The target is a four-helix bundle protein from the bacterial candidate phyla, possibly one domain of a larger chain. Its binding site lay across helical surfaces that mix aromatic and polar side chains, and the binder was a nanobody.

Target sequence: MQFLNGFRKLIVWQEAHKLTVQIYKETAGFPKTELYGITNQLRRASSSIGAQIAEGSRMKTAAHRSVYYERAYASAAEVDNFLQLSLDLKYFRHENYENVLSAVNRVSYLLHQLIESLEK

Starting nanobody: QVQLQESGGGLVQPGGSLRLSCAASGRTDSYYNMGWFRQAPGKGREFVASINWYIGRTDYTDSVKGRFTISRDNAKNTMYLQMNNLKPEDTATYYCARSVRFFSLRPESEADHWGQGTQVTVSS

A model of the two together, with the target as the first chain:
């Protein structure tokens, strides 16, 4: 059993991490010509979500934390963008795409809630 | 299966108001947008307004900002479009639509469910 510290206790971080693992798994089947194209972009954007949450959780003020959580939120939108492109280029089976999109939607909602909690 | 039913269209004079309703039945997942599109005769369907069902974030096309207001009633699974200061250019069939995407939806191709449409006619 993994001991959960700091940012790892946040549900949004846990879901973002799962999404990133899923993105690495799904993009392993993309054409090799995309390794430094869409594959790289999806892996970078998805991993950035968890990284920004982790960095933000170490900031002392709500204002500073919010800056990082907003960056995480923007990265989630970036993942959504490249997922749609990947589907339109037929790199995703539609069923697999829907599963990853559902994960992106959940992470995006949780990020919104986290950011909103700082604005009270 | 999700079904969308519009109501509230009609004939109105310029400067008048109408309120459109879109009742949704079936599953209402937590991460989706609903919105209004309109289609004038001989033209393509165009985005009017959207609302994220759970966070309430709204978006509007520029030509309706300040005149139209989108809202929702979670208990009734119903979305509304309050249309004020109506102009002849607003004449169209209005469709409600749903998307499973969390982020705001503008292109018609991202909607996964559509209503049958309700006619709005603005003329003297």
């Amino acid at each position: 059993m993994q001991f959960l510290n700091g940012f790892r206790k946040l549900i949004v971080w846990q879901e973002a991490h799962k999404l990133t693992v899923q993105i690495y798994k799904e993009t392993a089947g993309f054409p090799k010509t995309e390794l430094y194209g869409i594959t790289n972009q999806l892996r970078r954007a998805s991993s950035s979500i968890g990284a920004q949450i982790a960095e933000g959780s170490r900031m002392k003020t709500a204002a500073h934390r919010s800056v990082y959580y907003e960056r995480a939120y923007a990265s989630a939108a970036e993942v959504d963008n490249f997922l749609q492109l990947s589907l339109d280029l037929k790199y995703f089976r539609h069923e697999n795409y829907e599963n990853v999109l559902s994960a992106v939607n959940r992470v995006s909602y949780l990020l919104h809630q986290l950011i909103e909690s700082l604005e009270k | 299966q999700v079904q969308l039913q519009e109501s509230g269209g009609g004939l109105v004079q310029p400067g008048g108001s109408l309120r459109l309703s879109c009742a949704a039945s079936g599953r209402t997942d937590s991460y989706y947008n609903m919105g209004w599109f309109r289609q004038a005769p001989g033209k393509g369907r165009e985005f009017v307004a959207s609302i994220n069902w759970y966070i309430g974030r709204t978006d509007y096309t520029d030509s309706v900002k300040g005149r139209f207001t989108i809202s929702r009633d979670n208990a009734k699974n119903t979305m509304y479009l309050q249309m004020n200061n109506l102009k002849p250019e607003d004449t169209a069939t209005y469709y409600c639509a749903r998307s499973v995407r969390f982020f705001s939806l503008r292109p018609e191709s991202e909607a996964d469910h559509w209503g049958q449409g309700t006619q709005v006619t603005v003329s003297s």

Numbering runs sequentially along each chain, not by an antibody scheme. All structures and binding changes here were predicted by computation, and none was observed experimentally. Each candidate was built on, and compared with, the best design so far, called the template. Swaps always refer to binder residues.

## Candidate 1: P107L

P107, in CDR3, had no steady contact with the target. In the prediction, P107L strengthened binding, and it entered the template. Leucine made no steady contact either, but in CDR1, Y32 gained packing on target N105 while Y31 lost its hold on target N105, R106 and Y109. Removing proline's backbone constraint may have let the loops settle differently.

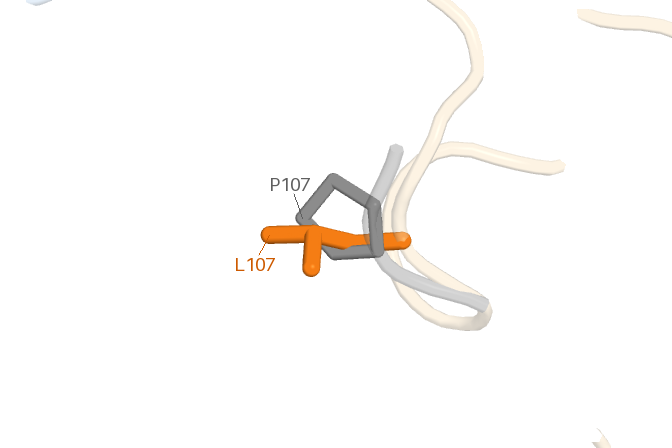
P107L, with no target residue near enough to draw; close-ups show old side chains in gray, new ones in orange and target residues in blue. Here and below, any dashes link polar atoms that lie close in one sampled model; the description keeps to bonds found in a majority of the models.

## Candidate 2: I55L

I55, in CDR2, rested against target Y109 and H112. In this model, I55L left the binder far worse at binding, with no reliable placement on the target. Leucine is as large and greasy as isoleucine but branches farther from the backbone, so shape probably mattered here.

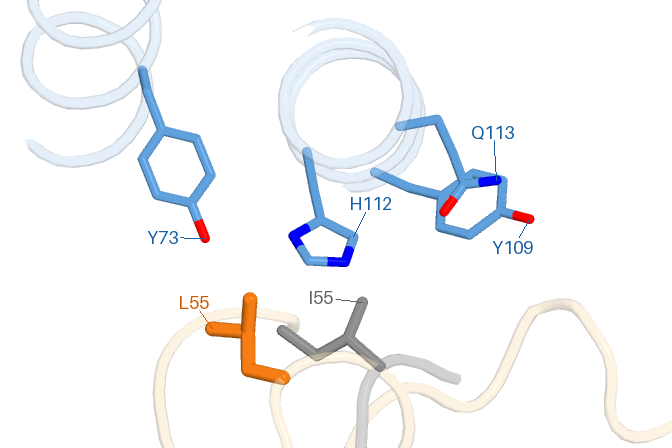
I55L beside target Y73, Y109, H112 and Q113.

## Candidate 3: V100Y/F103L

In CDR3, V100 hydrogen-bonded through its backbone to target N105, and F103 lay against target Y73, A76, A77, D80 and S108. Predicted affinity after V100Y/F103L turned out far lower, and the complex could not be modelled with confidence. Leucine may have underfilled the ring's site, or tyrosine crowded the loop; the pair could not separate these explanations.

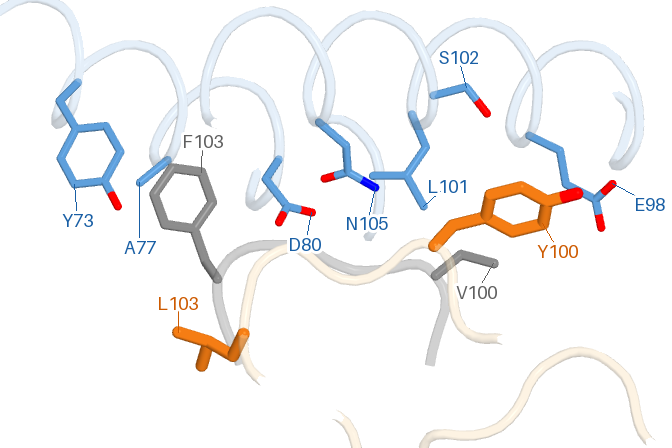
V100Y/F103L with target Y73, A77, D80, E98, L101 and N105.

## Candidate 4: Y32D

The template's Y32 packed against target N105 and Y109. Y32D yielded a looser predicted binder. Aspartate made no steady contact, and neighboring Y31 returned to target N105, R106 and Y109. A short, charged side chain presumably could not replace the ring's packing, and Y31 did not make up the difference.

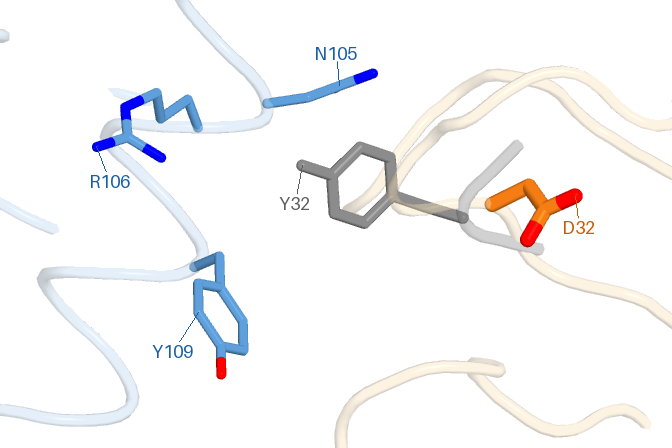
Y32D near target N105, R106 and Y109.

## Candidate 5: I55M/R101T

I55 touched target Y109 and H112, while R101 in CDR3 formed a salt bridge with target D80 and a hydrogen bond with target Q84. With I55M/R101T included, the binder was expected to fall far short of the template. No dependable pose emerged. Threonine lacks arginine's charge and reach, and methionine lacks isoleucine's branching, so either could have contributed.

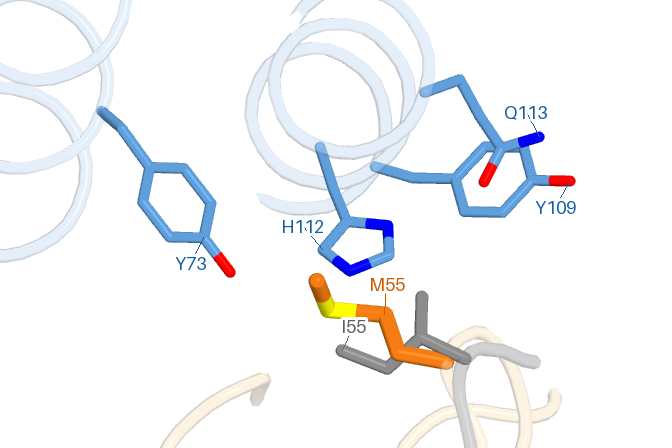
I55M, laid onto the earlier design's pose, with target Y73, Y109, H112 and Q113.

## Candidate 6: Y54N/V100K

Consider Y54N/V100K, which replaced a CDR2 ring lying on target Y109 and the valine whose backbone bonded to target N105. It helped predicted binding, and both swaps were carried forward.

N54 still packed on target Y109. K100 kept the backbone bond and added a salt bridge to target E98. Binder Y31 also regained target N105, R106 and Y109, while Y32 left target N105. The new charge pair was a plausible source of the gain, though neither swap was tested alone.

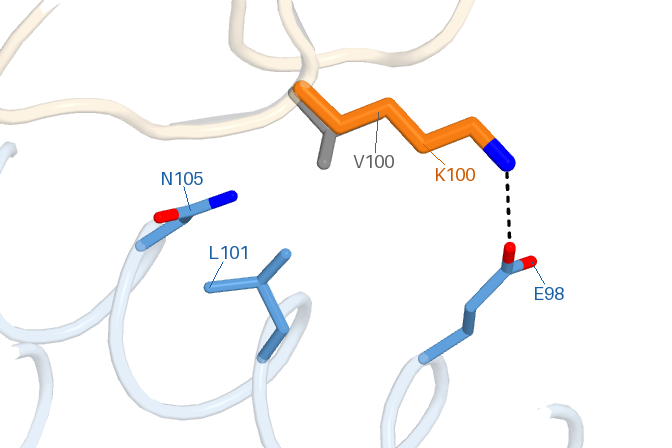
V100K with target E98, L101 and N105.

## Candidate 7: I55Q

I55 still sat against target Y109 and H112. I55Q sharply weakened computed binding, leaving the binder's position uncertain. A flexible polar amide was probably a poor substitute for a compact hydrocarbon against those two rings.

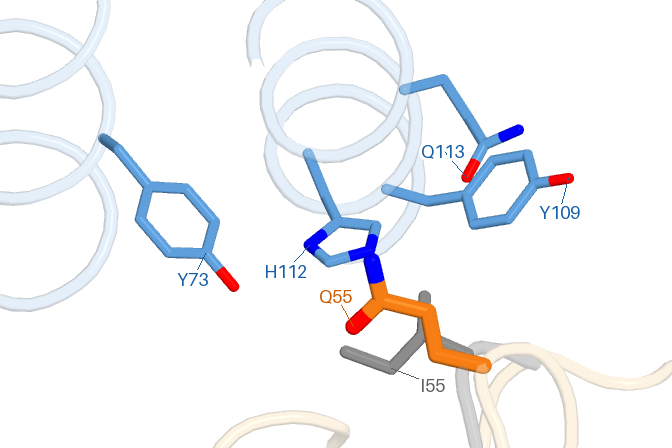
I55Q, laid onto the earlier design's pose, near target Y73, Y109, H112 and Q113.

## Candidate 8: S30D/N33R/E110D/D112N

None of the binder's S30 and N33 in CDR1, or E110 and D112 in CDR3, touched the target steadily. In this model, S30D/N33R/E110D/D112N left the binder better at binding, and all four joined the template. Only D110 gained a contact, a hydrogen bond to target Q84. Its shorter side chain may have positioned the carboxylate better, but the other swaps could have helped indirectly.

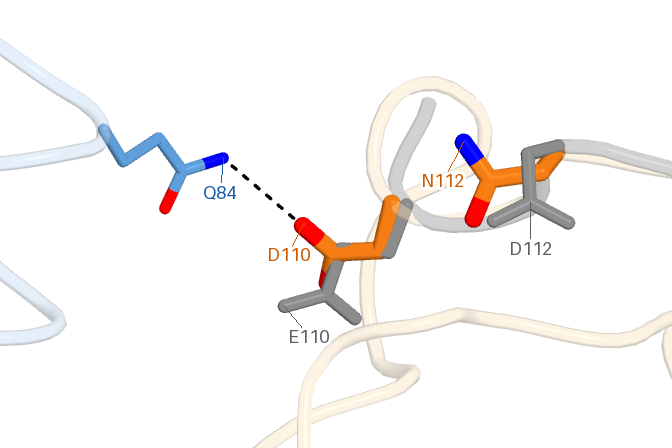
E110D and D112N, with target Q84.

## Candidate 9: F102L/F103W

F102, in CDR3, packed against target Y73, N105, S108 and Y109, and its backbone bonded to target N105. F103 covered the adjoining patch around target A76 and A77. Computed affinity following F102L/F103W was much lower, with no convincing docked arrangement. Shrinking one side chain and enlarging the next may have spoiled a close fit to the helices.

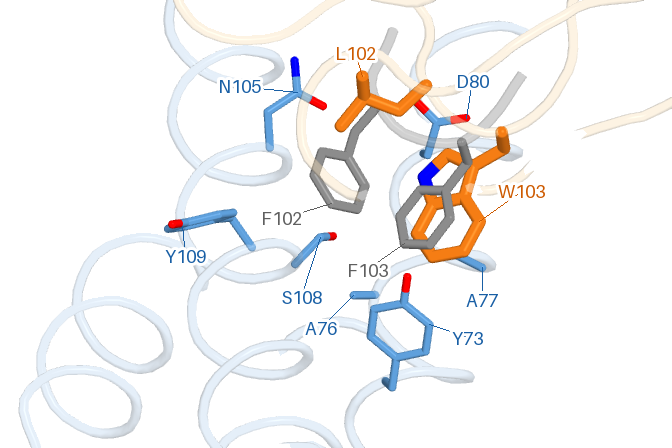
F102L/F103W with target Y73, A76, A77, D80, N105, S108 and Y109.

## Candidate 10: I55M/R57G

In CDR2, I55 leaned on target Y109 and H112, whereas R57 only grazed target Y73 and H112. I55M/R57G yielded a far looser predicted binder that could not be placed reliably. Methionine had now appeared in two such candidates, casting suspicion on it, although glycine could also have made the loop too flexible.

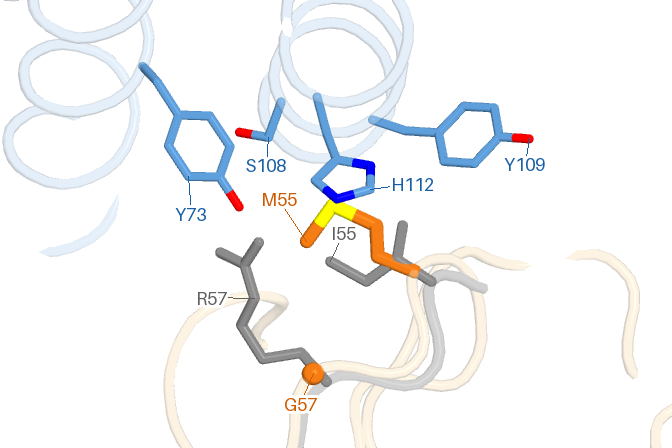
I55M/R57G near target Y73, S108, Y109 and H112.

## Candidate 11: Y31G/N54Y/R57L/R101Y

Binder Y31 packed on target N105, R106 and Y109 and hydrogen-bonded to that arginine. N54 touched target Y109, R57 brushed target Y73 and H112, and R101 engaged target D80 and Q84. Carrying Y31G/N54Y/R57L/R101Y, the binder was predicted to underperform the template badly, and its pose was unresolved. Removing both a packing ring and a salt-bridging charge was probably costly, but no single swap could be blamed.

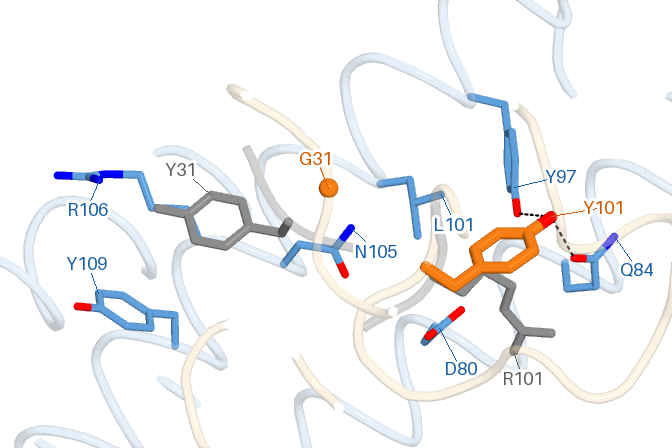
Y31G and R101Y with target D80, Q84, Y97, L101, N105, R106 and Y109.

## Candidate 12: Y31N/S109I

Take Y31N/S109I, which changed the tyrosine lying on target N105, R106 and Y109 and a CDR3 serine that scarcely reached target Q84. It hurt predicted binding severely.

Neither new residue made steady contact. Binder I55 lost target Y109, D110 lost its bond to target Q84, and D30 came close to target E98, a like charge. Fresh packing of Y32 on target N105 and K100 on target L101 apparently could not compensate.

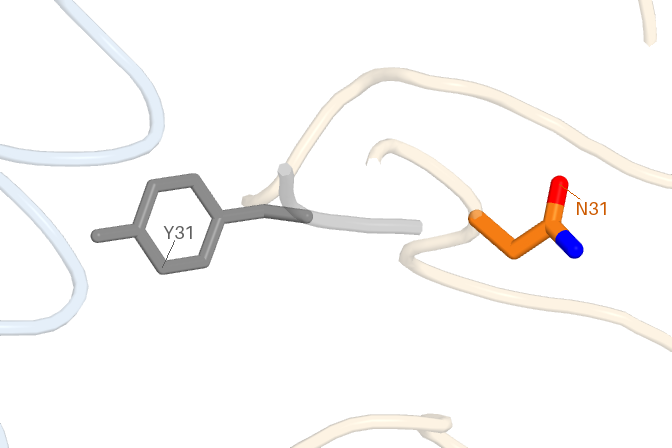
Y31N, with the old binder laid onto the new pose and no target residue close enough to draw.

## Candidate 13: Y31L/F102L/F103Y/S109D

Binder Y31, F102 and F103 together covered a stretch from target R106 across Y109 and Y73 to D80, while binder S109 just skimmed target Q84. Y31L/F102L/F103Y/S109D greatly weakened modelled binding, and no trustworthy pose remained. Altering three packing rings at once likely disturbed much of the interface, with each swap's share unknown.

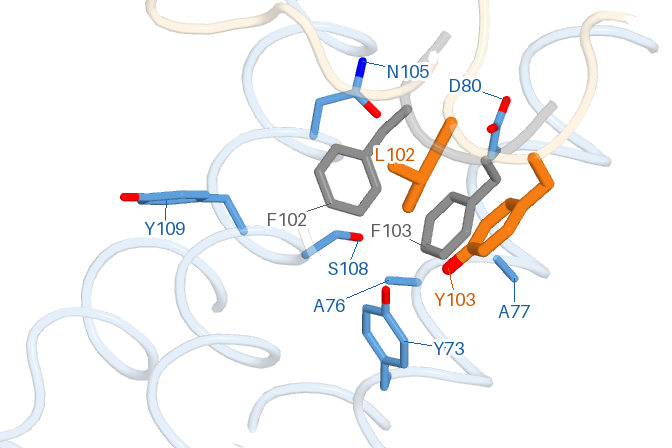
F102L and F103Y with target Y73, A76, A77, D80, N105, S108 and Y109.

## Candidate 14: R101S

R101 paired with target D80 and both packed against and hydrogen-bonded to target Q84. In this model, R101S left the binder worse at binding. Serine managed a hydrogen bond to target D80, but the salt bridge went, as did the contacts of both position 101 and binder D110 with target Q84. Arginine's charge and length seemed to support a small polar network.

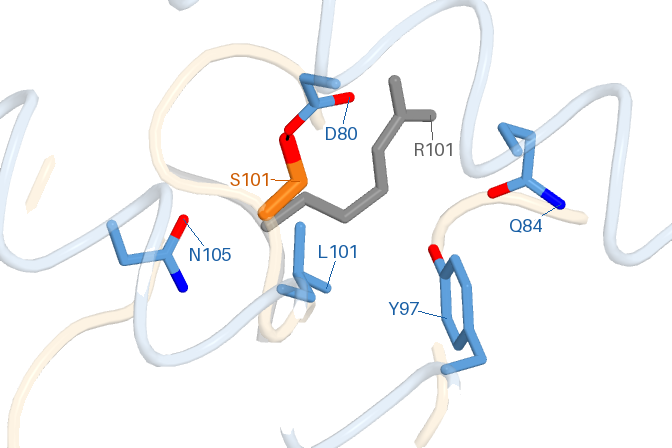
R101S with target D80, Q84, Y97, L101 and N105.

## Candidate 15: I55Y

I55 spanned target Y109 and H112. Predicted affinity with I55Y came out far lower. Tyrosine packed only on target H112, and binder Y31 lost its packing on target N105, R106 and Y109 as Y32 moved onto N105. The bulkier ring may have pushed the neighboring loop out of position.

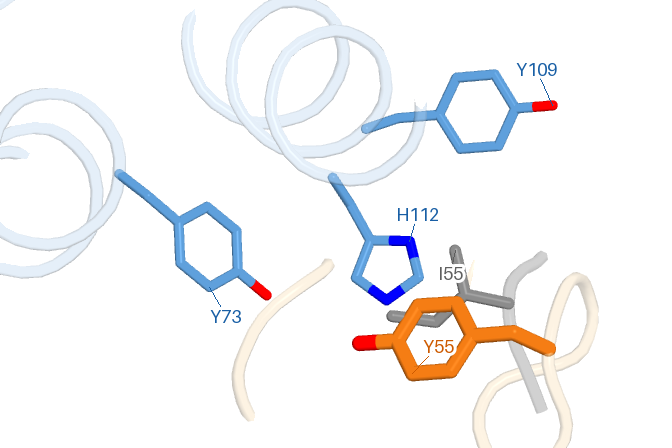
I55Y beside target Y73, Y109 and H112.

## Candidate 16: Y31Q/I55F

Binder Y31 lay on target N105, R106 and Y109, and I55 on target Y109 and H112. Y31Q/I55F yielded a much looser binder in the prediction.

F55 actually touched more of the target, adding Q113 and E116, while Y32 gained target N105 and K100 gained target L101. However, Q31 had no steady contact and D110 lost its bond to target Q84. The new packing seemingly did not repay those losses.

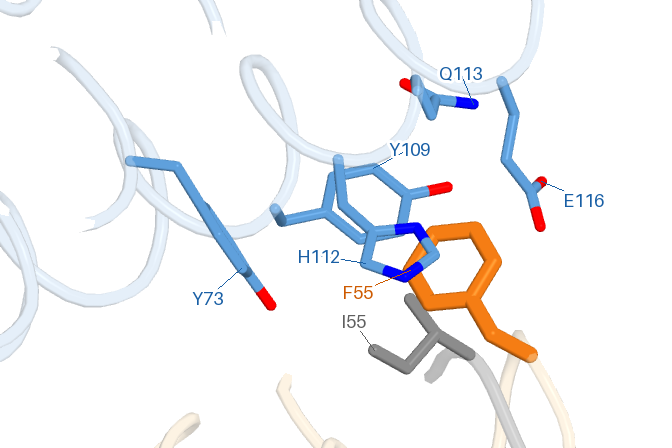
I55F with target Y73, Y109, H112, Q113 and E116.

## Candidate 17: F103Y

F103 nestled among target Y73, A76, A77, D80 and S108. With F103Y alone, the binder was expected to trail the template by a wide margin, and it had no credible pose. A single added hydroxyl was enough, suggesting a snug site with little room for a polar tip. A close fit would also be consistent with the earlier leucine and tryptophan candidates.

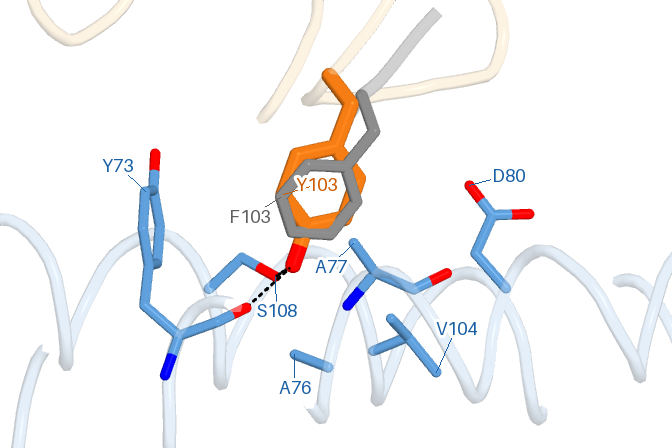
F103Y with target Y73, A76, A77, D80 and S108.

## Candidate 18: Y31M/I55T/R57T/F102L

Consider Y31M/I55T/R57T/F102L. Binder Y31, I55 and F102 all converged on target Y109, with F102 also holding target Y73, N105 and S108, and R57 lightly touching target Y73 and H112. The combination hurt computed binding greatly.

M31 and T55 kept their predecessors' packing partners, though the hydrogen bond to target R106 disappeared, and T57 only brushed target H112. L102 retained just its packing on target N105. That shrunken footprint was a likely contributor, but F102L was never tried alone.

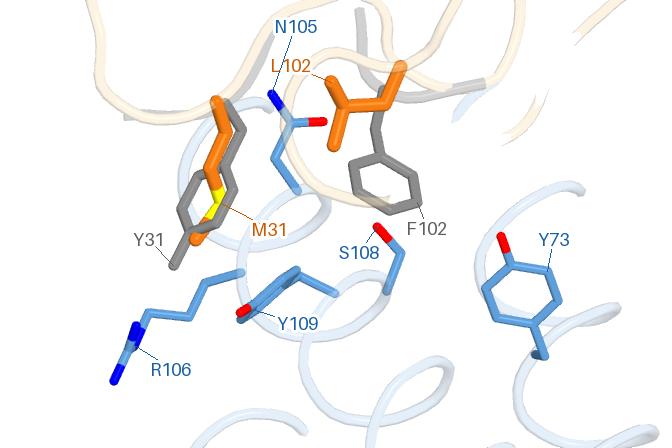
Y31M and F102L with target Y73, N105, R106, S108 and Y109.

## What the predictions favored

The best design overall was candidate 8, carrying S30D/N33R/Y54N/V100K/P107L/E110D/D112N. It was predicted to bind far better than the starting nanobody, with moderate confidence in its modelled interface.

Final nanobody: QVQLQESGGGLVQPGGSLRLSCAASGRTDDYYRMGWFRQAPGKGREFVASINWNIGRTDYTDSVKGRFTISRDNAKNTMYLQMNNLKPEDTATYYCARSKRFFSLRLESDANHWGQGTQVTVSS

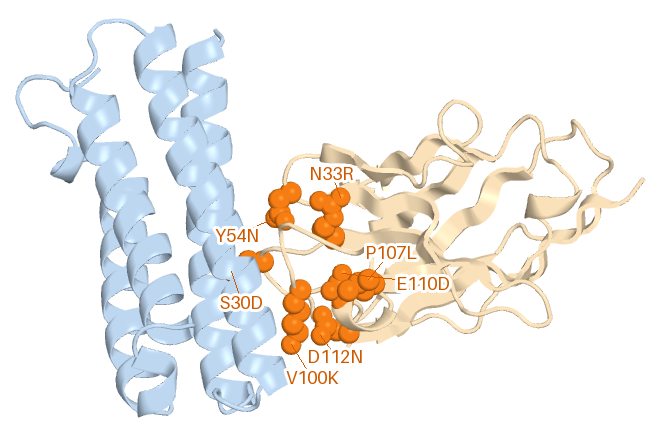
The whole final complex, with the target in pale blue, the binder in pale orange and side chains changed from the start as orange spheres.

The predictions favored a closely fitted hydrophobic center: binder F103 against target Y73, A76 and A77, F102 across target Y73, S108 and Y109, and I55 on target Y109 and H112. Binder Y31 added packing and a hydrogen bond at target R106, and N54 sufficed against target Y109. Support for F103 and I55 came from single swaps, whereas F102 and Y31 were changed only in combinations.

Around that center, they favored long, positive side chains facing the target's acids, R101 at target D80 and K100 at target E98, along with backbone bonds from positions 100 and 102 to target N105. Binder D110 bonding to target Q84 and leucine at binder position 107, away from the target, also belonged to the preferred design.

The changes to avoid, by these predictions, were reshaping I55, adding a hydroxyl to F103, shortening R101 and trading the CDR1 tyrosines for small or polar residues. Near the center, even a similar-looking side chain could be a poor fit.